Designing a minibinder against a DUF2384 domain-containing protein

Target, a DUF2384 domain-containing protein: MKNKRVDKVQNKRLAPMGLRAFFKLAESWDLSVEQQMVLLGRPSRSTFYNWRAGKISGVPHDTLSRLSQLMAIHHSLHTLFDDDDQATNWIFQPNAQLAGQSALNRLLEGEVMDLHVVRTYLDGMAQIQ

Starting binder: DEEVEDFAIFIAFYYAFDLVKDDDPDEVRDFLDALDEFLDSFGEEVEDNDELRRRARRLIRQLEDVLEAYERR

Computed backbone of the complex, before any changes:
Amino acid sequence: MKNKRVDKVQNKRLAPMGLRAFFKLAESWDLSVEQQMVLLGRPSRSTFYNWRAGKISGVPHDTLSRLSQLMAIHHSLHTLFDDDDQATNWIFQPNAQLAGQSALNRLLEGEVMDLHVVRTYLDGMAQIQ
Amino acid sequence: DEEVEDFAIFIAFYYAFDLVKDDDPDEVRDFLDALDEFLDSFGEEVEDNDELRRRARRLIRQLEDVLEAYERR
Repeated sequence: MKNKRVDKVQNKRLAPMGLRAFFKLAESWDLSVEQQMVLLGRPSRSTFYNWRAGKISGVPHDTLSRLSQLMAIHHSLHTLFDDDDQATNWIFQPNAQLAGQSALNRLLEGEVMDLHVVRTYLDGMAQIQ
Repeated sequence: DEEVEDFAIFIAFYYAFDLVKDDDPDEVRDFLDALDEFLDSFGEEVEDNDELRRRARRLIRQLEDVLEAYERR
């Protein structure tokens, strides 16, 4: 159980900035509070607003996994597209390779696997180019 | 494997830098330091897996370059 204490310390140091990055992403994607909560793993509203206010003492491991995949999605989008408007437009557009739904709608189905599907698809696109 | 999963989780926090680099410099520096410490400790713990060890060391070097560039701002 070699990194349980290390993970806890790193959670407290990394989660605040990961959440801040998420809130900037959510603003650029024009997400409602409910949509943001879905992506974060459905924290209570009080926990969500504490996180938004910077009152963060760590987050669930599930939330860390979600943040990591959203950050990877952001990275791949900006590898593929030169400006933020193009990157954002892509996530709203219907996508045949996501069964006709937009990437955003797939993410909002709300499971960690849904985030993984979108992230993996984007990683493949970015590596080919 | 839990160690590989934790590594994948924290690798992507390197990408958060692009979103937060203009925030409070002290907070961004603490974030980069925390990420650097985690990646260093994780790289040591996966020495038995050549692929993961190589990926971890490459990311550590990339992070060190980011830290150096950030300090010159």

All structures and binding outcomes here are computational predictions, with no measurement to confirm them.

Step 1. Problem: The claim is that the D30Y variant binds better than the starting design. Agree or disagree? Solution: Disagree; it is predicted to bind worse. D30, on the binder's second helix, forms a salt bridge with target R13. Tyrosine is bulky and neutral, and the variant cannot be placed reliably on the target, so the lost charge pair is only a plausible cause. The starting design remains the incumbent, the best design so far.

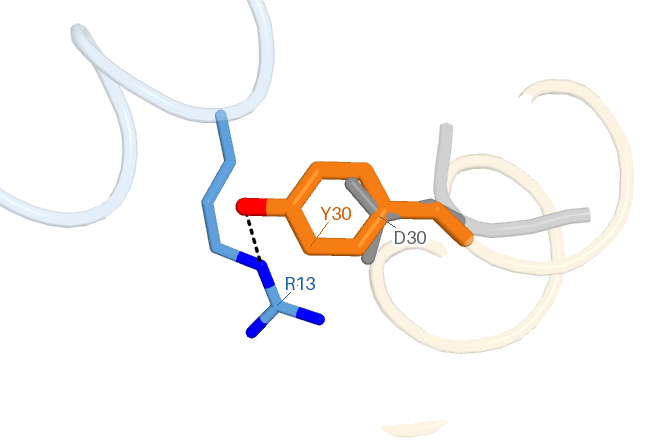
D30Y beside target R13, with the old side chain in gray, the new one in orange and the target residue in blue. Throughout, dashed lines are the polar contacts of just the one model drawn; a bond that most other predictions lack is treated as absent in the text.

Step 2. Problem: Does V20F cost us anything in binding? Solution: Yes, predicted binding falls. V20, on the binder's first helix, rests against target M17 and A21. Phenylalanine keeps both and reaches target R20 and K24. Binder L19 also picks up K24, while binder E45 stops packing against target K2. The added contacts do not explain the decline, though the ring may be too large to sit comfortably. Valine stays.

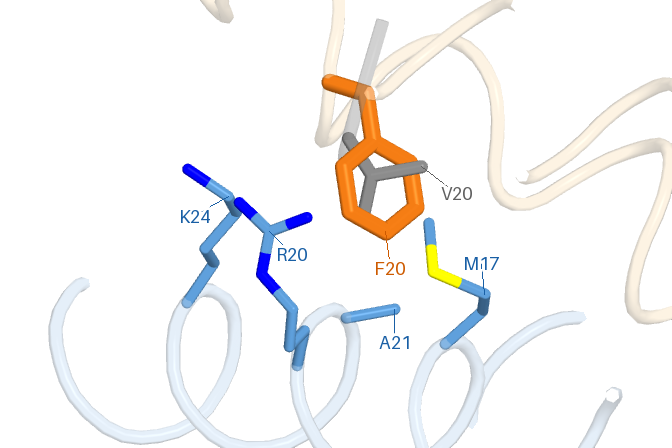
V20F with target M17, R20, A21 and K24.

Step 3. Problem: Could L19Y weaken the interaction? Solution: Yes, it is expected to. L19, on the binder's first helix, nestles among target A21, L25, M71 and H74. Tyrosine retains these neighbours and adds a hydrogen bond to H74, plus packing and a backbone hydrogen bond with target K24. Binder E45 again loses its packing with target K2. This largely nonpolar patch may suit leucine's shape better than a long ring with a polar tip, and the change is dropped.

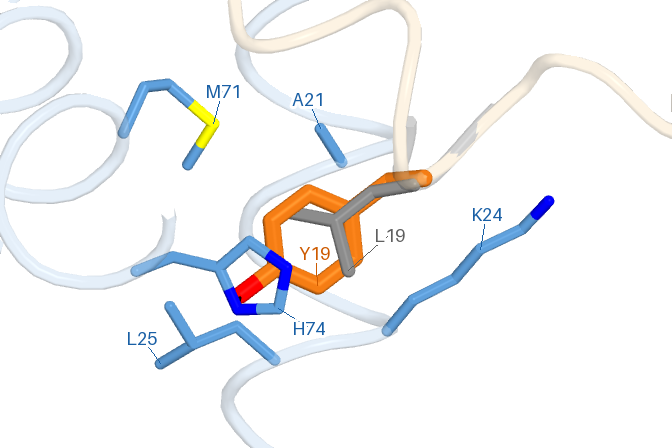
L19Y among target A21, K24, L25, M71 and H74.

Step 4. Problem: Which better describes the V28L variant: a stronger binder than the incumbent, or a weaker one? Solution: A weaker one, by prediction. V28, on the binder's second helix, only grazes target M17, and leucine leaves the binding arrangement uncertain. So slight a contact explains little, although the extra carbon might disturb the binder's own packing. The incumbent stands.

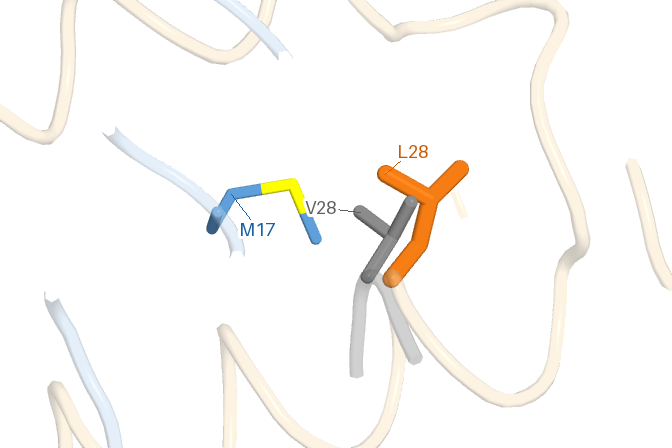
V28L near target M17.

Step 5. Problem: What is the binding outcome of A12M? Solution: Impaired binding, as modelled. A12, on the binder's first helix, lies against target S68. With methionine, no dependable complex emerges. Alanine lets a helix approach a surface closely, so a long side chain probably lacks room here. The change is not kept.

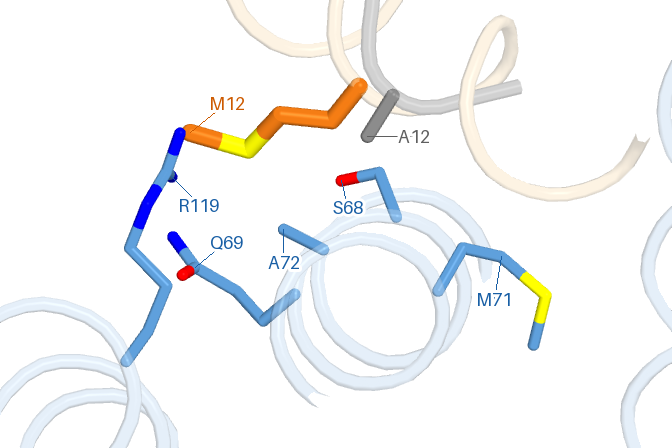
A12M with target S68, Q69, M71, A72 and R119.

Step 6. Problem: Put plainly, does L19D help or harm binding? Solution: It greatly harms predicted binding. Binder L19 contacts target A21, L25, M71 and H74, whereas the aspartate variant finds no convincing position. Burying a charge among mostly nonpolar groups is costly, which may be why aspartate fares even worse than tyrosine. Leucine stays.

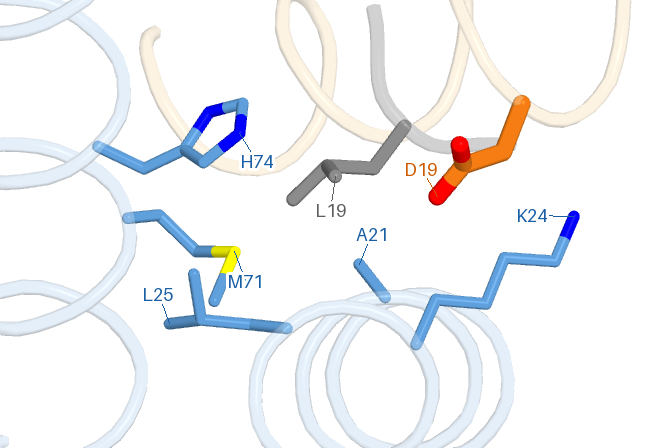
L19D with target A21, K24, L25, M71 and H74.

Step 7. Problem: The claim is that the E3D variant binds better than the incumbent. Agree or disagree? Solution: Disagree; its computed binding is worse. E3, near the start of the binder's first helix, brushes target K2. Aspartate has the same charge but less reach, and makes no lasting target contact. The binder also shifts, and its E45 no longer packs against K2. That rearrangement may matter more than the faint original contact. Glutamate is retained.

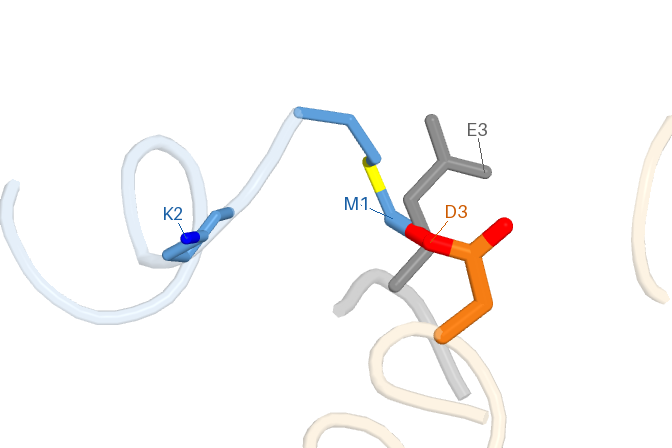
E3D near target M1 and K2.

Step 8. Problem: Does L19A cost us anything in binding? Solution: Yes, a loss is predicted. Alanine is probably too short to cover target A21, L25, M71 and H74 as binder L19 does, though the variant's placement is too uncertain to show this. With an aromatic, a charged and a small replacement all faring worse, the site appears to prefer a medium-sized aliphatic side chain. The incumbent is unchanged.

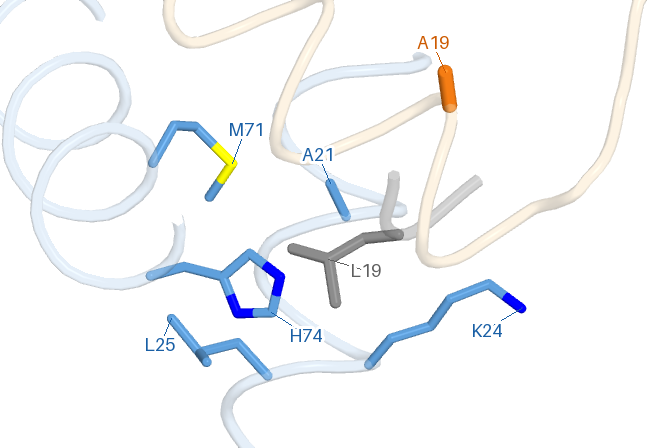
L19A laid onto the earlier design's pose, with target A21, K24, L25, M71 and H74.

Step 9. Problem: Could A16R weaken the interaction? Solution: Yes, it is predicted to weaken it severely. A16, on the binder's first helix, presses against target M71. Arginine brings both length and charge to this nonpolar contact, and the variant has no reliable bound structure. Crowding and charge burial could both contribute. Alanine stays.

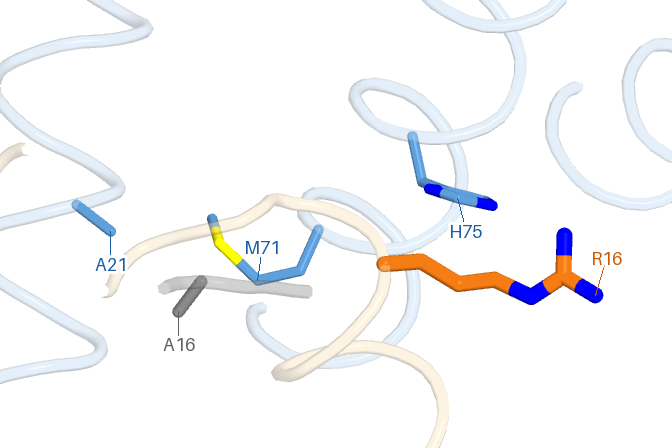
A16R overlaid on the earlier design's pose, with target A21, M71 and H75.

Step 10. Problem: Is the F31L variant a stronger binder than the incumbent, or a weaker one? Solution: It is modelled as weaker. F31, on the binder's second helix, leans on target M17, and aromatic rings often pair well with methionine. With leucine, it is unclear how the binder sits. Being hydrophobic seems insufficient here without the ring's size or flat face. Phenylalanine is kept.

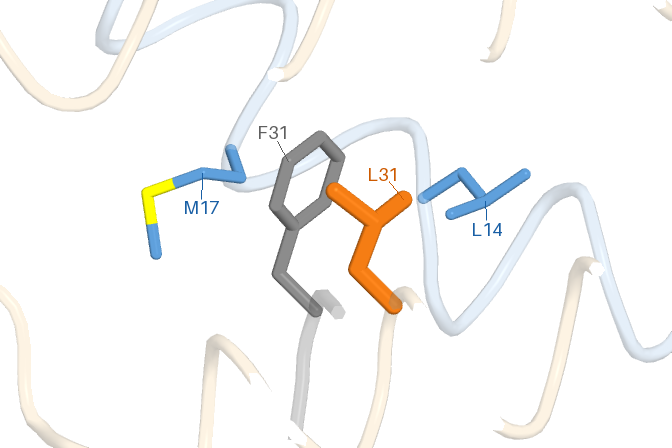
F31L laid onto the earlier design's pose, with target L14 and M17.

Step 11. Problem: How would you characterise the outcome of A16L? Solution: Predicted binding is impaired. Binder A16 fits against target M71, while the leucine variant yields no trustworthy arrangement. Leucine is uncharged, so bulk alone seems enough to hurt at this position, and arginine's charge or greater length may account for its larger penalty. The incumbent stands.

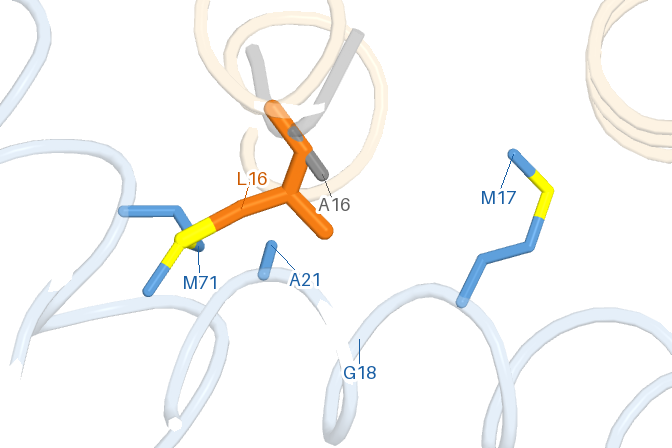
A16L with target M17, G18, A21 and M71.

Step 12. Problem: In plain terms, does A34S help or harm binding? Solution: It harms computed binding by a wide margin. A34, on the binder's second helix, sits against target R13, and serine leaves the complex poorly defined. Its hydroxyl may be awkward to bury, and serine favors helices less than alanine does, but the contacts alone do not explain so large an effect. The change is discarded.

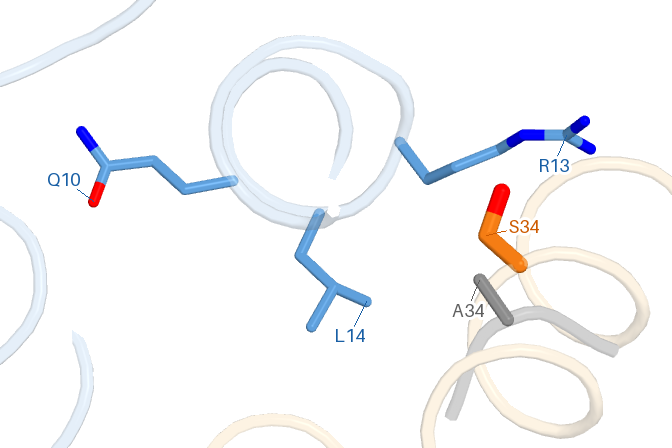
A34S with target Q10, R13 and L14.

Step 13. Problem: The claim is that the E37Q variant binds better than the incumbent. Agree or disagree? Solution: Disagree; predicted binding is about equal. E37, on the binder's second helix, forms a salt bridge with target R13, which glutamine replaces with a hydrogen bond. Elsewhere, binder D6 gains packing with target R5 and a hydrogen bond to its backbone, while binder E45 loses packing with target K2. A neutral polar partner may satisfy R13, or these gains and losses may cancel. The incumbent keeps E37.

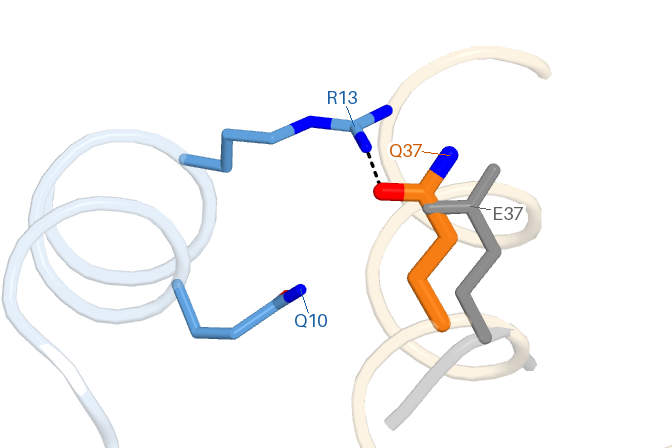
E37Q beside target Q10 and R13.

Step 14. Problem: Does I11R cost us anything in binding? Solution: No, it brings a large predicted gain. I11, on the binder's first helix, has no consistent target contact. Arginine ends up near target R119, a like charge, so its own contacts do not explain the gain. Elsewhere, binder D6 now packs against target R5, and binder I9 and F10 against target V6, while binder F13 loses target L67. The benefit may come from this closer engagement of the target's N-terminal loop. The I11R variant becomes the incumbent.

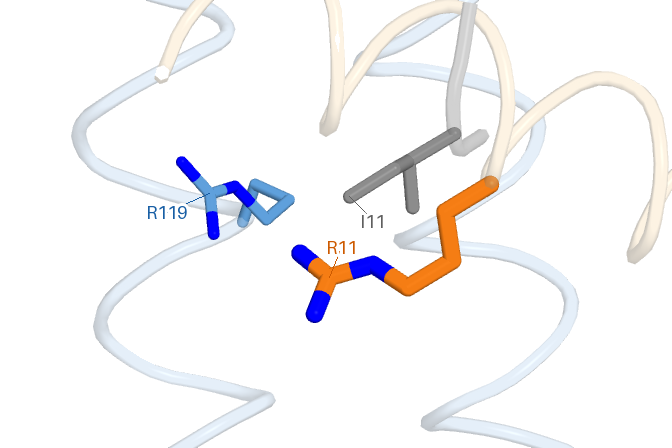
I11R near target R119.

Step 15. Problem: Could adding A12G weaken the interaction? Solution: Unlikely; it is predicted to strengthen it. Binder A12 rests on target S68, whereas glycine only skims S68 and M71. Its neighbours gain, however: binder R11 forms a salt bridge with target D123, and binder F13 packs against target L67 and S68. A hydrogen bond from binder D18 to target H74 is lost. Glycine usually destabilises a helix, but removing the methyl may let this one settle closer, which also fits methionine's poor showing here. The incumbent is now I11R/A12G.

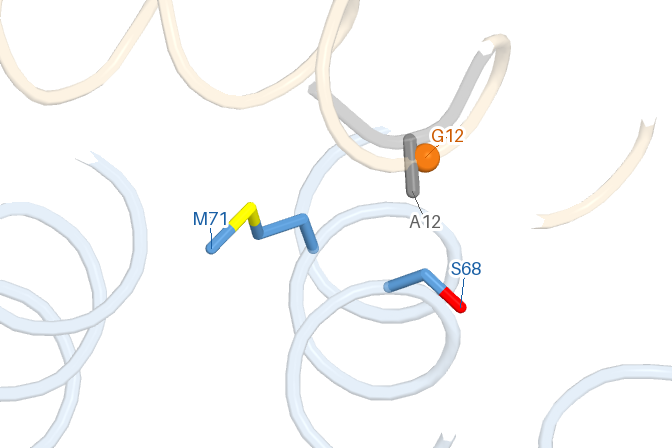
A12G with target S68 and M71.

Step 16. Problem: Which better describes the D23E variant: a stronger binder than the incumbent, or a weaker one? Solution: Neither; it is expected to bind about equally. D23, in the loop between the binder's first two helices, forms salt bridges with target R20 and K24. Glutamate preserves both and adds packing against those residues, while binder V20 loses its contact with K24. These long, flexible partners seem to accommodate either acid. D23 stays.

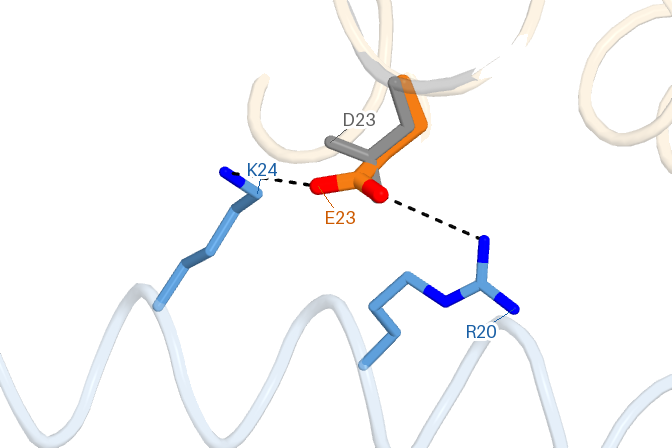
D23E with target R20 and K24.

The best design overall is I11R/A12G, with a confidently modelled interface and far better predicted binding than the start.

Final binder: DEEVEDFAIFRGFYYAFDLVKDDDPDEVRDFLDALDEFLDSFGEEVEDNDELRRRARRLIRQLEDVLEAYERR

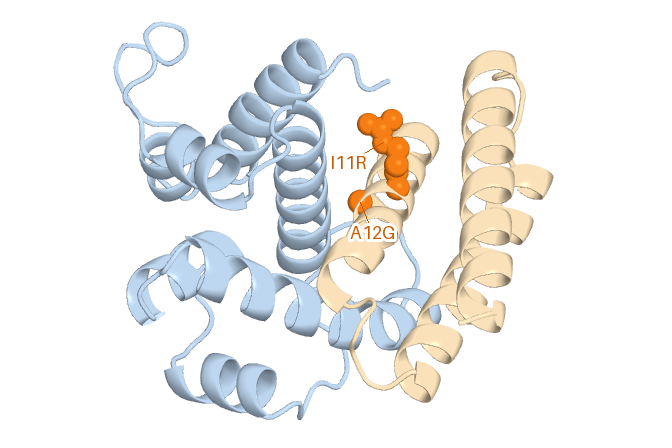
The final complex, with the target in pale blue, the binder in pale orange and the I11R/A12G changes as orange spheres.

The predictions favor a binder whose first helix lays a closely fitted, mostly nonpolar face on the target. Binder F13 lies among target L14, G18, L64, L67 and S68, with I9, F10 and Y15 extending the binder's contact surface, although none of these four was varied. Size matters along this face: the preferred binder residues are glycine at 12, alanine at 16 against target M71, leucine at 19 against target A21, L25 and H74, and valine at 20 against target M17 and A21. On the second helix, they are an aromatic ring at 31 against target L14 and M17, and alanine at 34 against target R13.

Around this core, the predictions favor arginine at binder position 11, which in the final design pairs with target D123 and hydrogen-bonds to the backbone of target Q129. Acidic binder residues complement the target's basic ones: either acid serves at 23 beside target R20 and K24, and aspartate is preferred to tyrosine at 30, while 37 tolerates glutamine. The changes to avoid, on these predictions, are added bulk at binder positions 12, 16, 20 and 28, a charged, small or aromatic residue at 19, loss of the ring at 31, serine at 34 and a shorter acid at 3.